Designing a Minibinder for the Flagellar Protein FliT

The target was the flagellar protein FliT from an unclassified Rhodanobacter.

Target sequence: MSDSAYAGLQRALDITLQMLAASADGQWQQVAELEAERQPCIRQHGDDQRSRELLTTLHQHNEHLLKRADVAREALERELSQHKYNHRALNVYIASSG

Starting binder sequence: MRREERERLRRRLEKIEKRLVSALRLLRRVEHHGGSSKEERKAALALLRLLIKMLLSNFILIVVEIRREEEE

In silico complex, binder last:
Amino acid sequence: MSDSAYAGLQRALDITLQMLAASADGQWQQVAELEAERQPCIRQHGDDQRSRELLTTLHQHNEHLLKRADVAREALERELSQHKYNHRALNVYIASSG
Amino acid sequence: MRREERERLRRRLEKIEKRLVSALRLLRRVEHHGGSSKEERKAALALLRLLIKMLLSNFILIVVEIRREEEE
């Protein structure tokens, strides 16, 4: 039924908004726990107008999340490759708000 | 418009593939790098695992969009 798929996508959107908030605070472990809950919801989809709008919104937010995560990845990769100051780099990217 | 939209979505898939390859490359560096602390390696692996999972989610969303455009 399309209502079940739509409800799954709505839950995915709610989780995505929580992931955006957690990522802004640098809480990537929380983002990872939320992604584990989100992924099965994304696999469900409907073909009605409400589902199309949800899918588009999810895509835009997911792109934003990916940009933030990619910046964190790039910075962490640089620090690991250079061995400059492991503890400081880790605090900035993973536990900066902690 | 459908053809142009499909091509745009395919380019997004190519970008996701490149990001996935980059993430996997970092994973190999972390696995083979002996100088990092245990906590740094654990944190790096957690972030990489998250990146890969979010890229899979984005891939699913793009595939669903392509299938929708083909049905129209």
């Amino acid at each position: 039924m399309s209502d079940s798929a739509y409800a799954g996508l709505q839950r995915a959107l709610d989780i995505t908004l929580q992931m955006l908030a957690a990522s802004a605070d640098g809480q990537w472990q929380q983002v990872a726990e939320l992604e584990a809950e989100r992924q099965p919801c994304i696999r469900q989809h409907g073909d009605d107008q409400r589902s199309r709008e949800l899918l588009t919104t999810l895509h835009q937010h997911n792109e934003h999340l990916l940009k933030r995560a990619d910046v964190a990845r790039e910075a962490l990769e640089r620090e690991l490759s250079q061995h400059k100051y492991n503890h400081r780099a880790l605090n900035v990217y993973i536990a900066s708000s902690g | 418009m459908r053809r142009e939209e499909r091509e745009r979505l395919r380019r997004r898939l190519e970008k996701i593939e490149k990001r996935l390859v980059s993430a996997l490359r970092l994973l190999r560096r972390v696995e083979h790098h002996g100088g990092s602390s245990k906590e740094e390696r654990k944190a790096a692996l957690a972030l990489l695992r998250l990146l890969i999972k979010m890229l899979l989610s984005n891939f699913i969303l793009i595939v669903v969009e392509i299938r929708r455009e083909e049905e129209e």

The structures here were computed, and every judgment about binding is a prediction drawn from them, with nothing measured.

Mutant 1. The first substitution took binder Leu47 to Tyr. This helix 2 leucine had rested against the target's Trp28 and Ala72. The mutant ranked far worse than the starting design, which remained the baseline. It could not be placed reliably on the target, perhaps because a broad ring with a hydroxyl did not fit the nonpolar space the leucine had filled.

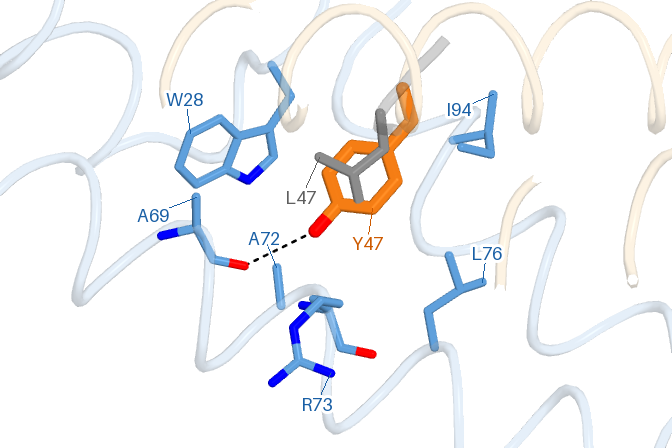
Leu47 to Tyr near target Trp28 and Ala72, with the old side chain gray, the new one orange and target residues blue. The close-ups each come from a single predicted structure, whose polar contacts are dashed; the text counts only contacts that most of the models share.

Mutant 2. Binder Met54, in helix 2, was changed to Val. It had packed against target Met19, Glu35, Leu65 and Leu66, with a backbone hydrogen bond to Asn62. The result was inferior by the score, and its pose was uncertain. A short side chain probably could not reach as far into this largely hydrophobic pocket as methionine had.

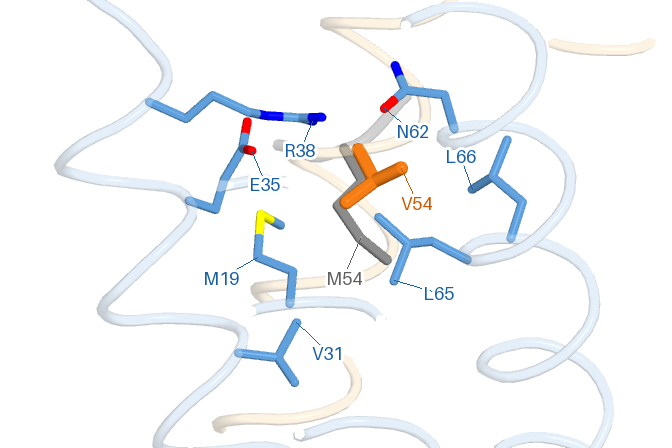
Met54 to Val among target Met19, Glu35, Asn62, Leu65 and Leu66.

Mutant 3. Binder Val64, which lay against target His45 and Leu55 further along helix 2, became Gly. The ranking was about level, so the baseline stayed. Glycine only grazed His45, suggesting that the valine's packing had brought little net benefit.

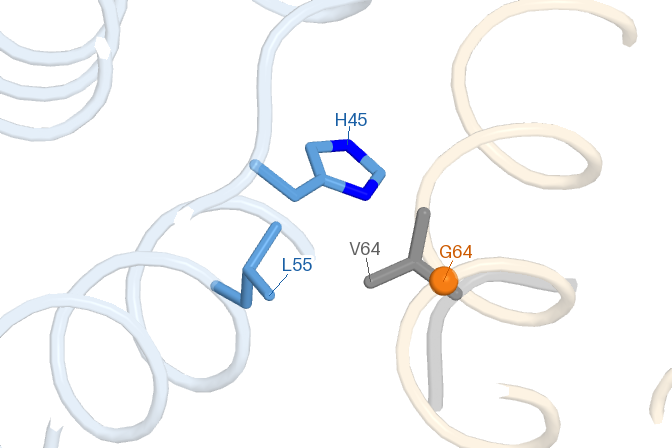
Val64 to Gly beside target His45 and Leu55.

Mutant 4. The substitution was binder Leu47 to Lys, again at the contact with target Trp28 and Ala72. This mutant ranked far worse, and no dependable complex emerged. Burying a charge is costly, and together with the tyrosine result this implied that the site preferred a nonpolar side chain of moderate size.

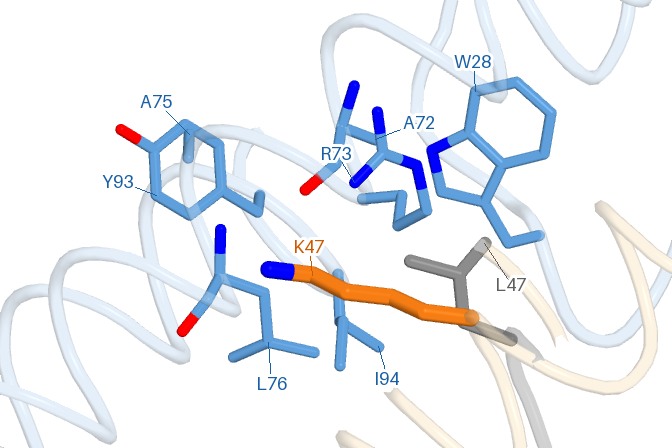
Leu47 to Lys, overlaid near target Trp28, Ala72 and Leu76.

Mutant 5. Four binder substitutions came together: Leu26 to Ile, Ser57 to Pro, Arg67 to Gln and Glu72 to Ala. On the target, Leu26 of helix 1 had packed against Arg73 and Glu77, Ser57 had hydrogen-bonded to Glu35 and Gln39, Arg67 had brushed His45, and Glu72 had formed a salt bridge with Arg52. The combination was far inferior by the score, with no trustworthy pose. Proline was a plausible culprit, since it lacks serine's hydroxyl and disrupts helices, but its effect was not isolated.

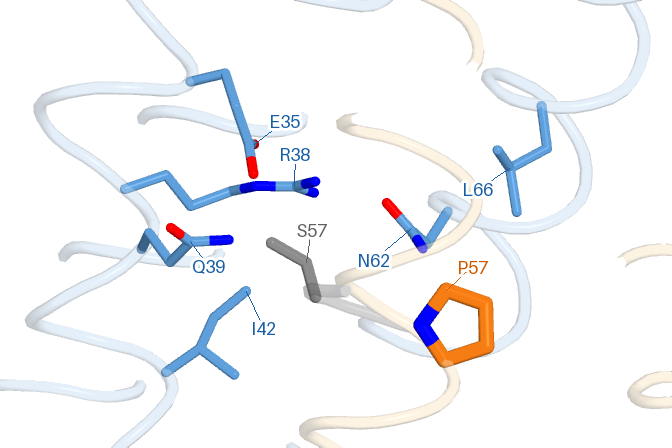
Ser57 to Pro, overlaid near target Glu35 and Gln39.

Mutant 6. This binder carried Ala43 to Gly, Leu50 to Ile, Lys53 to Glu and Glu72 to Gln. Ala43 had touched target Leu90 and Ile94, and Leu50 had sat against Trp28, Val31, Ala32 and Glu35. Lys53 had a backbone hydrogen bond to target Gln39, and Glu72 had paired with Arg52. The mutant ranked worse, and its placement was doubtful. Glycine may have loosened helix 2, isoleucine may have fitted poorly, or the new glutamate may have repelled target Glu35.

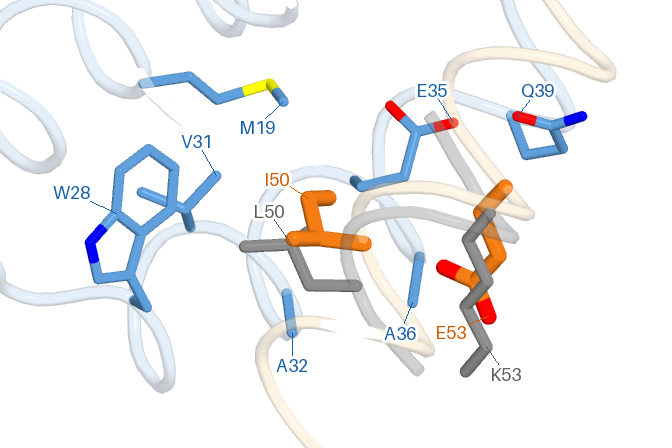
Leu50 to Ile and Lys53 to Glu near target Trp28, Val31, Glu35 and Gln39.

Mutant 7. The binder changes were Arg19 to Lys, Leu56 to Met, Glu65 to Asp and Glu72 to Arg. Arg19 had skimmed target Glu63, Leu66 and Lys67, and Leu56 had skimmed Gln39. Glu65 had no lasting partner, while Glu72 had its salt bridge to target Arg52. The score hardly moved, and the baseline was kept. None of the new residues held a steady contact, so the lost interactions were probably peripheral.

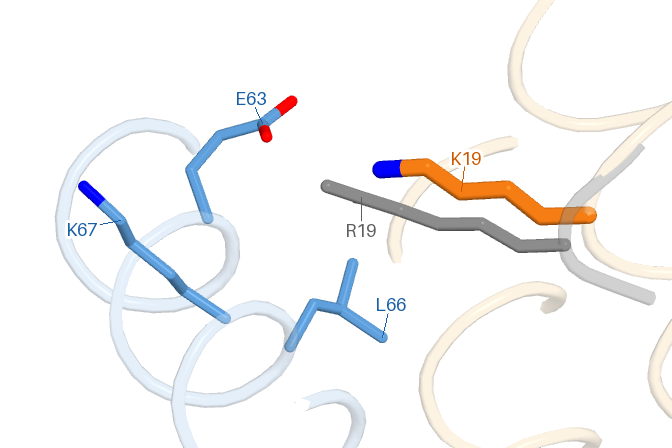
Arg19 to Lys near target Glu63, Leu66 and Lys67.

Mutant 8. Binder Arg68, near the end of helix 2, was replaced by Val. It had packed against target Arg52 and Leu55, bringing two positive charges close together. The mutant was far superior by the score and became the baseline. Valine packed against target Asp48 and Arg52, and binder Glu65 gained contact with Leu55. The likely explanation was that a compact, neutral side chain removed the repulsion while still covering the surface.

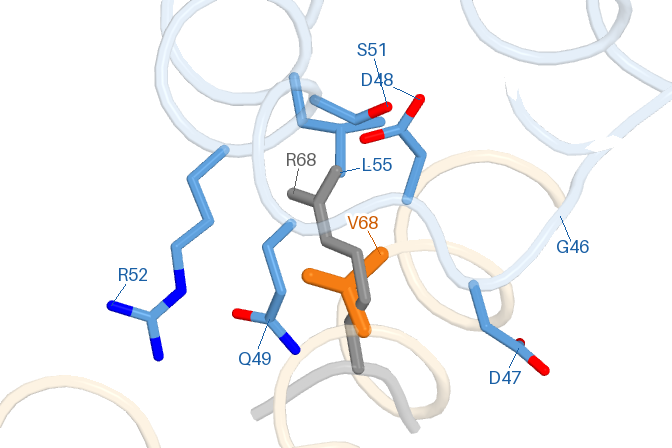
Arg68 to Val, overlaid near target Asp48, Arg52 and Leu55.

Mutant 9. Binder Ser37, in the loop between the helices and without a stable target contact, was changed to Pro. It ranked worse than the Val68 baseline. Proline met target His83, but binder Leu51 lost its packing with Ala69 and Arg73, and binder Glu65 lost Leu55. A stiffer loop may have altered how helix 2 sat in this design.

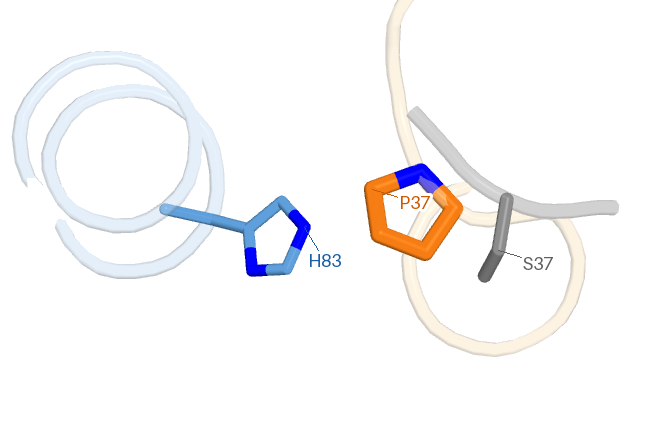
Ser37 to Pro beside target His83.

Mutant 10. Binder helix 2 received Leu50 to Val, Lys53 to Arg, Val68 to Ala and Glu69 to Gln. On the target, Leu50 had covered Trp28, Val31, Ala32 and Glu35, and the Lys53 backbone had bonded to Gln39. Val68 had touched Asp48 and Arg52, and Glu69 had formed a salt bridge with Arg52. By the score, this set was inferior. Val50 reached only target Val31 and Ala32, Arg53 leaned on Glu35, and Ala68 and Gln69 had no steady partners. Reduced packing and the lost charge pair could both have contributed.

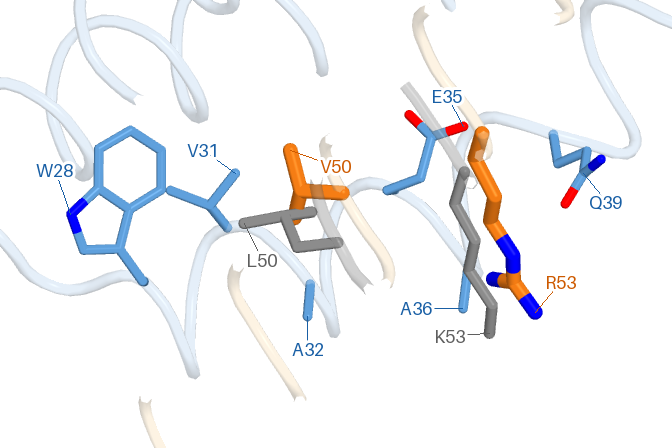
Leu50 to Val and Lys53 to Arg near target Trp28, Val31, Ala32 and Glu35.

Mutant 11. The binder's last residue, Glu72, became Gln. It had packed against target Arg52 and formed a salt bridge with it. The ranking was essentially unchanged, and the substitution was not retained. Glutamine made no lasting contact, which again suggested that a salt bridge at the chain's end was dispensable.

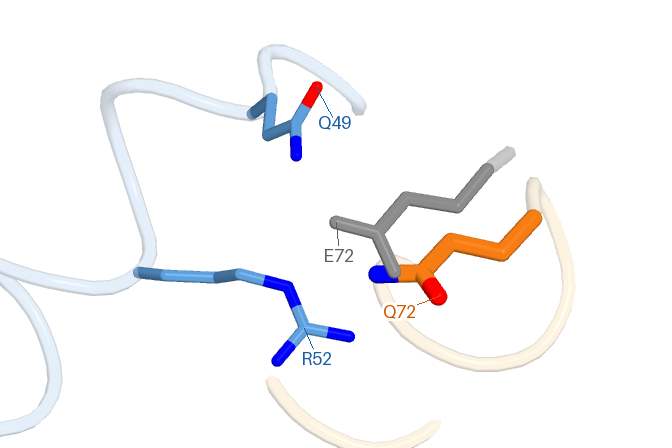
Glu72 to Gln near target Gln49 and Arg52.

Mutant 12. This one combined binder Leu26 to Arg, Leu56 to Trp, Ile60 to Ala and Arg67 to Tyr. Leu26 had lain on target Arg73 and Glu77, with a backbone hydrogen bond to the latter, and Ile60 had packed against Ile42 and Arg43. Leu56 had only grazed target Gln39 and Arg43, and Arg67 had grazed His45 and Asp47. The mutant ranked worse. Arg26 placed its charge beside target Arg73, Ala60 scarcely reached Ile42, and neither aromatic residue found a steady partner. Repulsion and lost packing were both plausible causes.

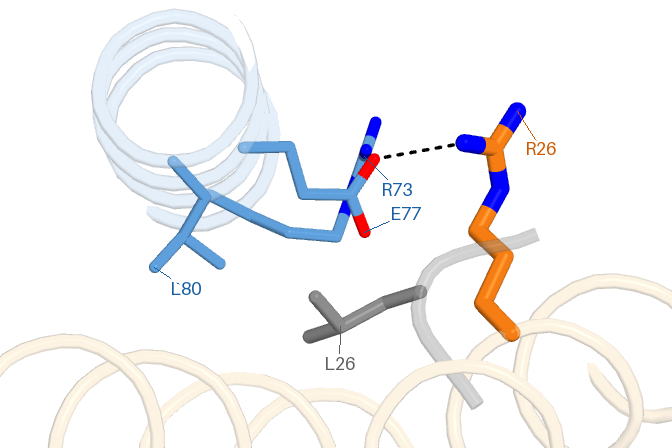
Leu26 to Arg near target Arg73, Glu77 and Leu80.

Mutant 13. Binder Val64 to Gly was tried with Val68 now present, the valine at 64 still resting on target His45 and Leu55. This time the mutant was superior by the score, and Gly64 was carried forward. Glycine only brushed Leu55. Elsewhere, binder Arg19 gained a salt bridge to target Asp70 and binder Glu65 a hydrogen bond to Thr56, while binder Arg12 lost its hydrogen bond to His59. Removing bulk may have let the helix settle differently once Arg68 was gone.

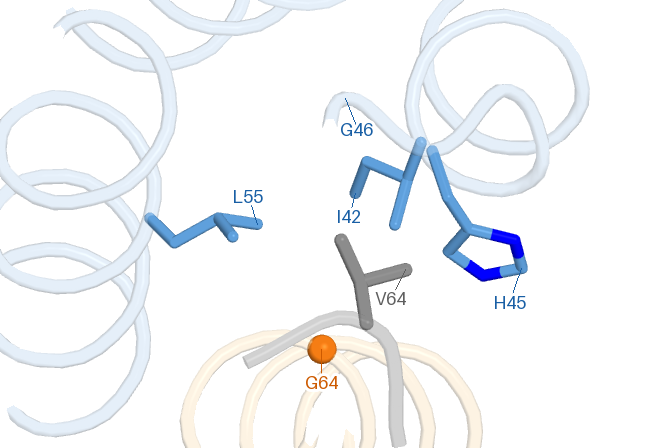
Val64 to Gly near target Ile42, His45 and Leu55.

Mutant 14. The binder substitutions were Arg29 to Lys, Lys53 to Phe, Met54 to Ser and Glu69 to Asp. Arg29 had touched target Glu77 and hydrogen-bonded to Ser81, while Lys53 had contacted Glu35 and Gln39. Met54 had packed against target Glu35, Leu65 and Leu66, and Glu69 had lightly touched Arg52. This mutant ranked worse than the Gly64 baseline. Lys29 lost the Ser81 bond, Phe53 kept the same partners, and Asp69 paired with Arg52. Ser54 hydrogen-bonded to Glu35 but no longer reached Leu65. As with valine, shortening position 54 may have underfilled the pocket, although the other changes could share responsibility.

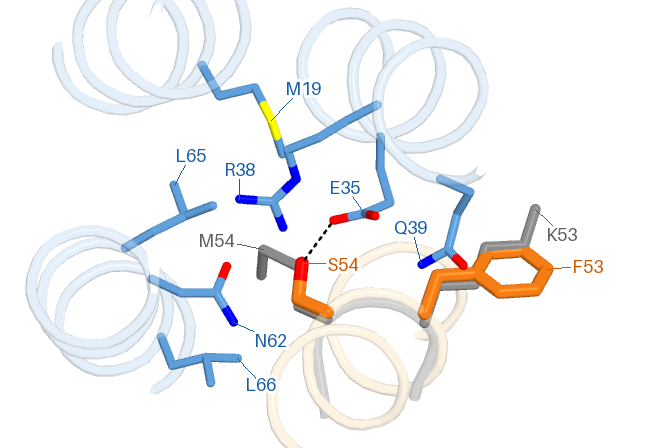
Met54 to Ser and Lys53 to Phe near target Glu35, Gln39, Leu65 and Leu66.

Mutant 15. Binder Ser57, hydrogen-bonded to target Glu35 and Gln39, was changed to Arg. The result was far inferior by the score. The binder shifted on the target, and arginine made only glancing contact with those residues. Despite the nearby negative charge, the site apparently had room only for a small hydrogen-bonding side chain.

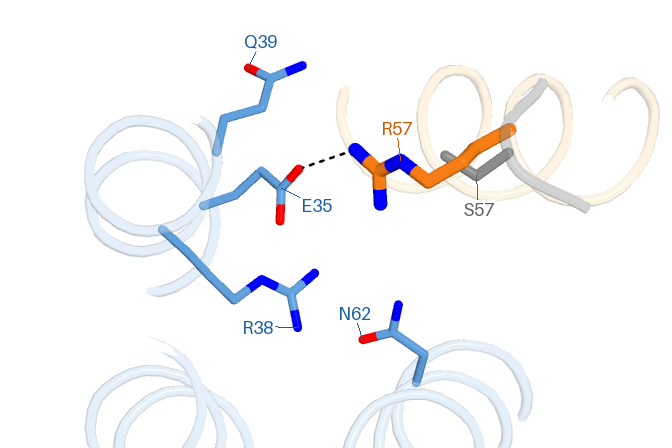
Ser57 to Arg, overlaid near target Glu35, Arg38 and Gln39.

Mutant 16. The binder took Ser36 to Leu, Glu40 to Leu, Asn58 to Gln and Glu65 to Gln. Loop residue Ser36 had brushed target Leu80, and Glu40 had hydrogen-bonded to His83. Asn58 had bonded to target Asn62 and Glu63 and touched Leu66, while Glu65 had packed on Leu55 and His59 and bonded to Thr56 and His59. The mutant ranked better, and all four substitutions entered the baseline. Leu36 packed against Leu80, Leu40 only skimmed Glu79, and Gln65 preserved the glutamate's contacts. The longer Gln58 kept the asparagine's partners and added hydrogen bonds to the side chain and backbone of target His59. That reach and the new leucine packing may have helped, but neither was tested alone.

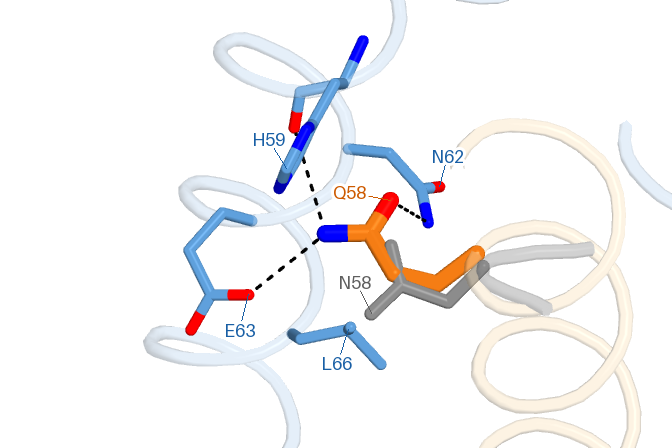
Asn58 to Gln among target His59, Asn62, Glu63 and Leu66.

Mutant 17. Binder Ser37, still without a firm target contact, was changed to Pro beside the new Leu36. The mutant ranked about equally and was set aside. Proline found no steady partner, and binder Glu72 lost its salt bridge to target Arg52. The earlier penalty evidently depended on the surrounding design, and neither trial favored proline.

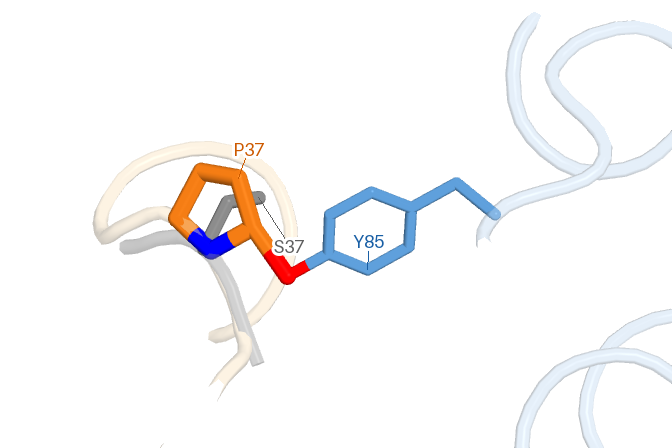
Ser37 to Pro near target Tyr85.

Mutant 18. Binder Arg41, a helix 2 residue with no regular target contact, became Lys. The score was comparable, so arginine stayed. Lysine also remained clear of the target, and little would be expected from exchanging positive side chains outside the interface.

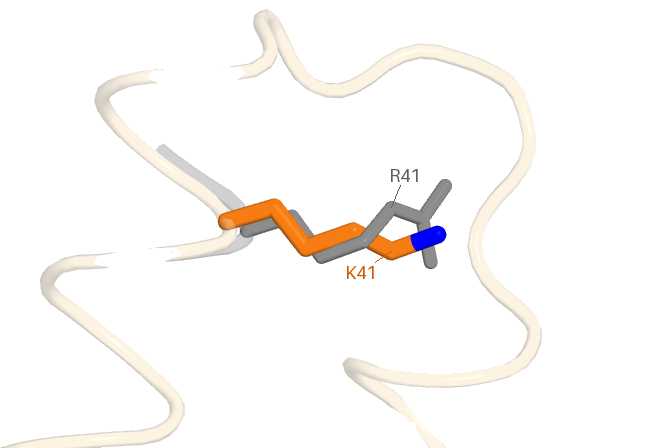
Arg41 to Lys, with no target residue close enough to be drawn.

Mutant 19. The binder substitutions were Leu36 to His, Ala44 to Val, Ile60 to Phe and Leu61 to Asp. On the target, Leu36 had packed against Leu80, Ala44 against Leu76, Ile60 against Ile42 and Arg43, and Leu61 against Ile42 and Leu58. The mutant ranked far worse, and its position on the target could not be resolved with confidence. Aspartate on a hydrophobic patch was a likely problem, though crowding at 44 or 60, or the loss of Leu36, could also have mattered.

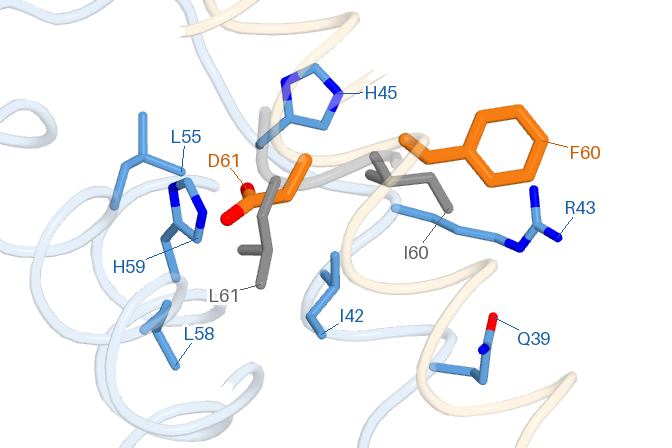
Leu61 to Asp and Ile60 to Phe, overlaid near target Ile42, Arg43 and Leu58.

The best design overall was mutant 16, which ranked far better than the start and had a confidently predicted interface. It carried Arg68 to Val, Val64 to Gly, Ser36 to Leu, Glu40 to Leu, Asn58 to Gln and Glu65 to Gln.

Final binder sequence: MRREERERLRRRLEKIEKRLVSALRLLRRVEHHGGLSKELRKAALALLRLLIKMLLSQFILIVGQIRVEEEE

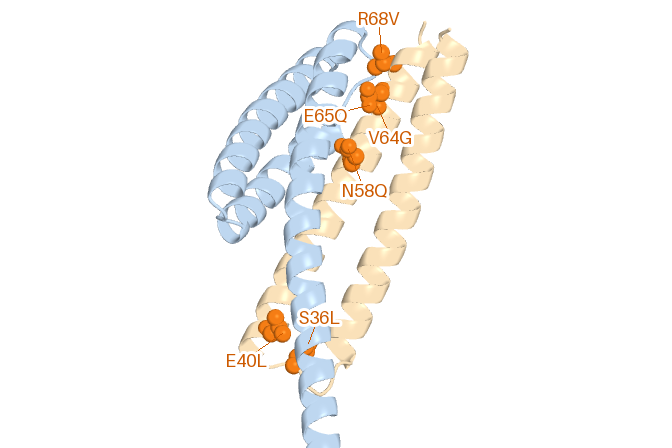
The final complex, with the target pale blue, the binder pale orange and side chains that differ from the start as orange spheres.

The predictions favored an interface carried mainly by binder helix 2. Single substitutions supported a moderate nonpolar residue at 47, a long hydrophobic methionine at 54, a small hydrogen-bonding serine at 57, and a compact neutral valine at 68 facing target Arg52. Glycine at 64 helped only once Val68 was present.

Grouped substitutions gave less certain support to binder Leu50 against target Trp28 and Val31, Ile60 and Leu61 against Ile42, and Leu26 and Leu36 against Leu80. They also favored a design with glutamines at 58 and 65 hydrogen-bonding around target His59. Binder positions 41 and 72 tolerated change. The predictions argued against positive charge beside target Arg52 and possibly Arg73, a bulky or charged residue at 47, a shorter one at 54, a large one at 57, and probably proline within helix 2 or charge on its hydrophobic contacts.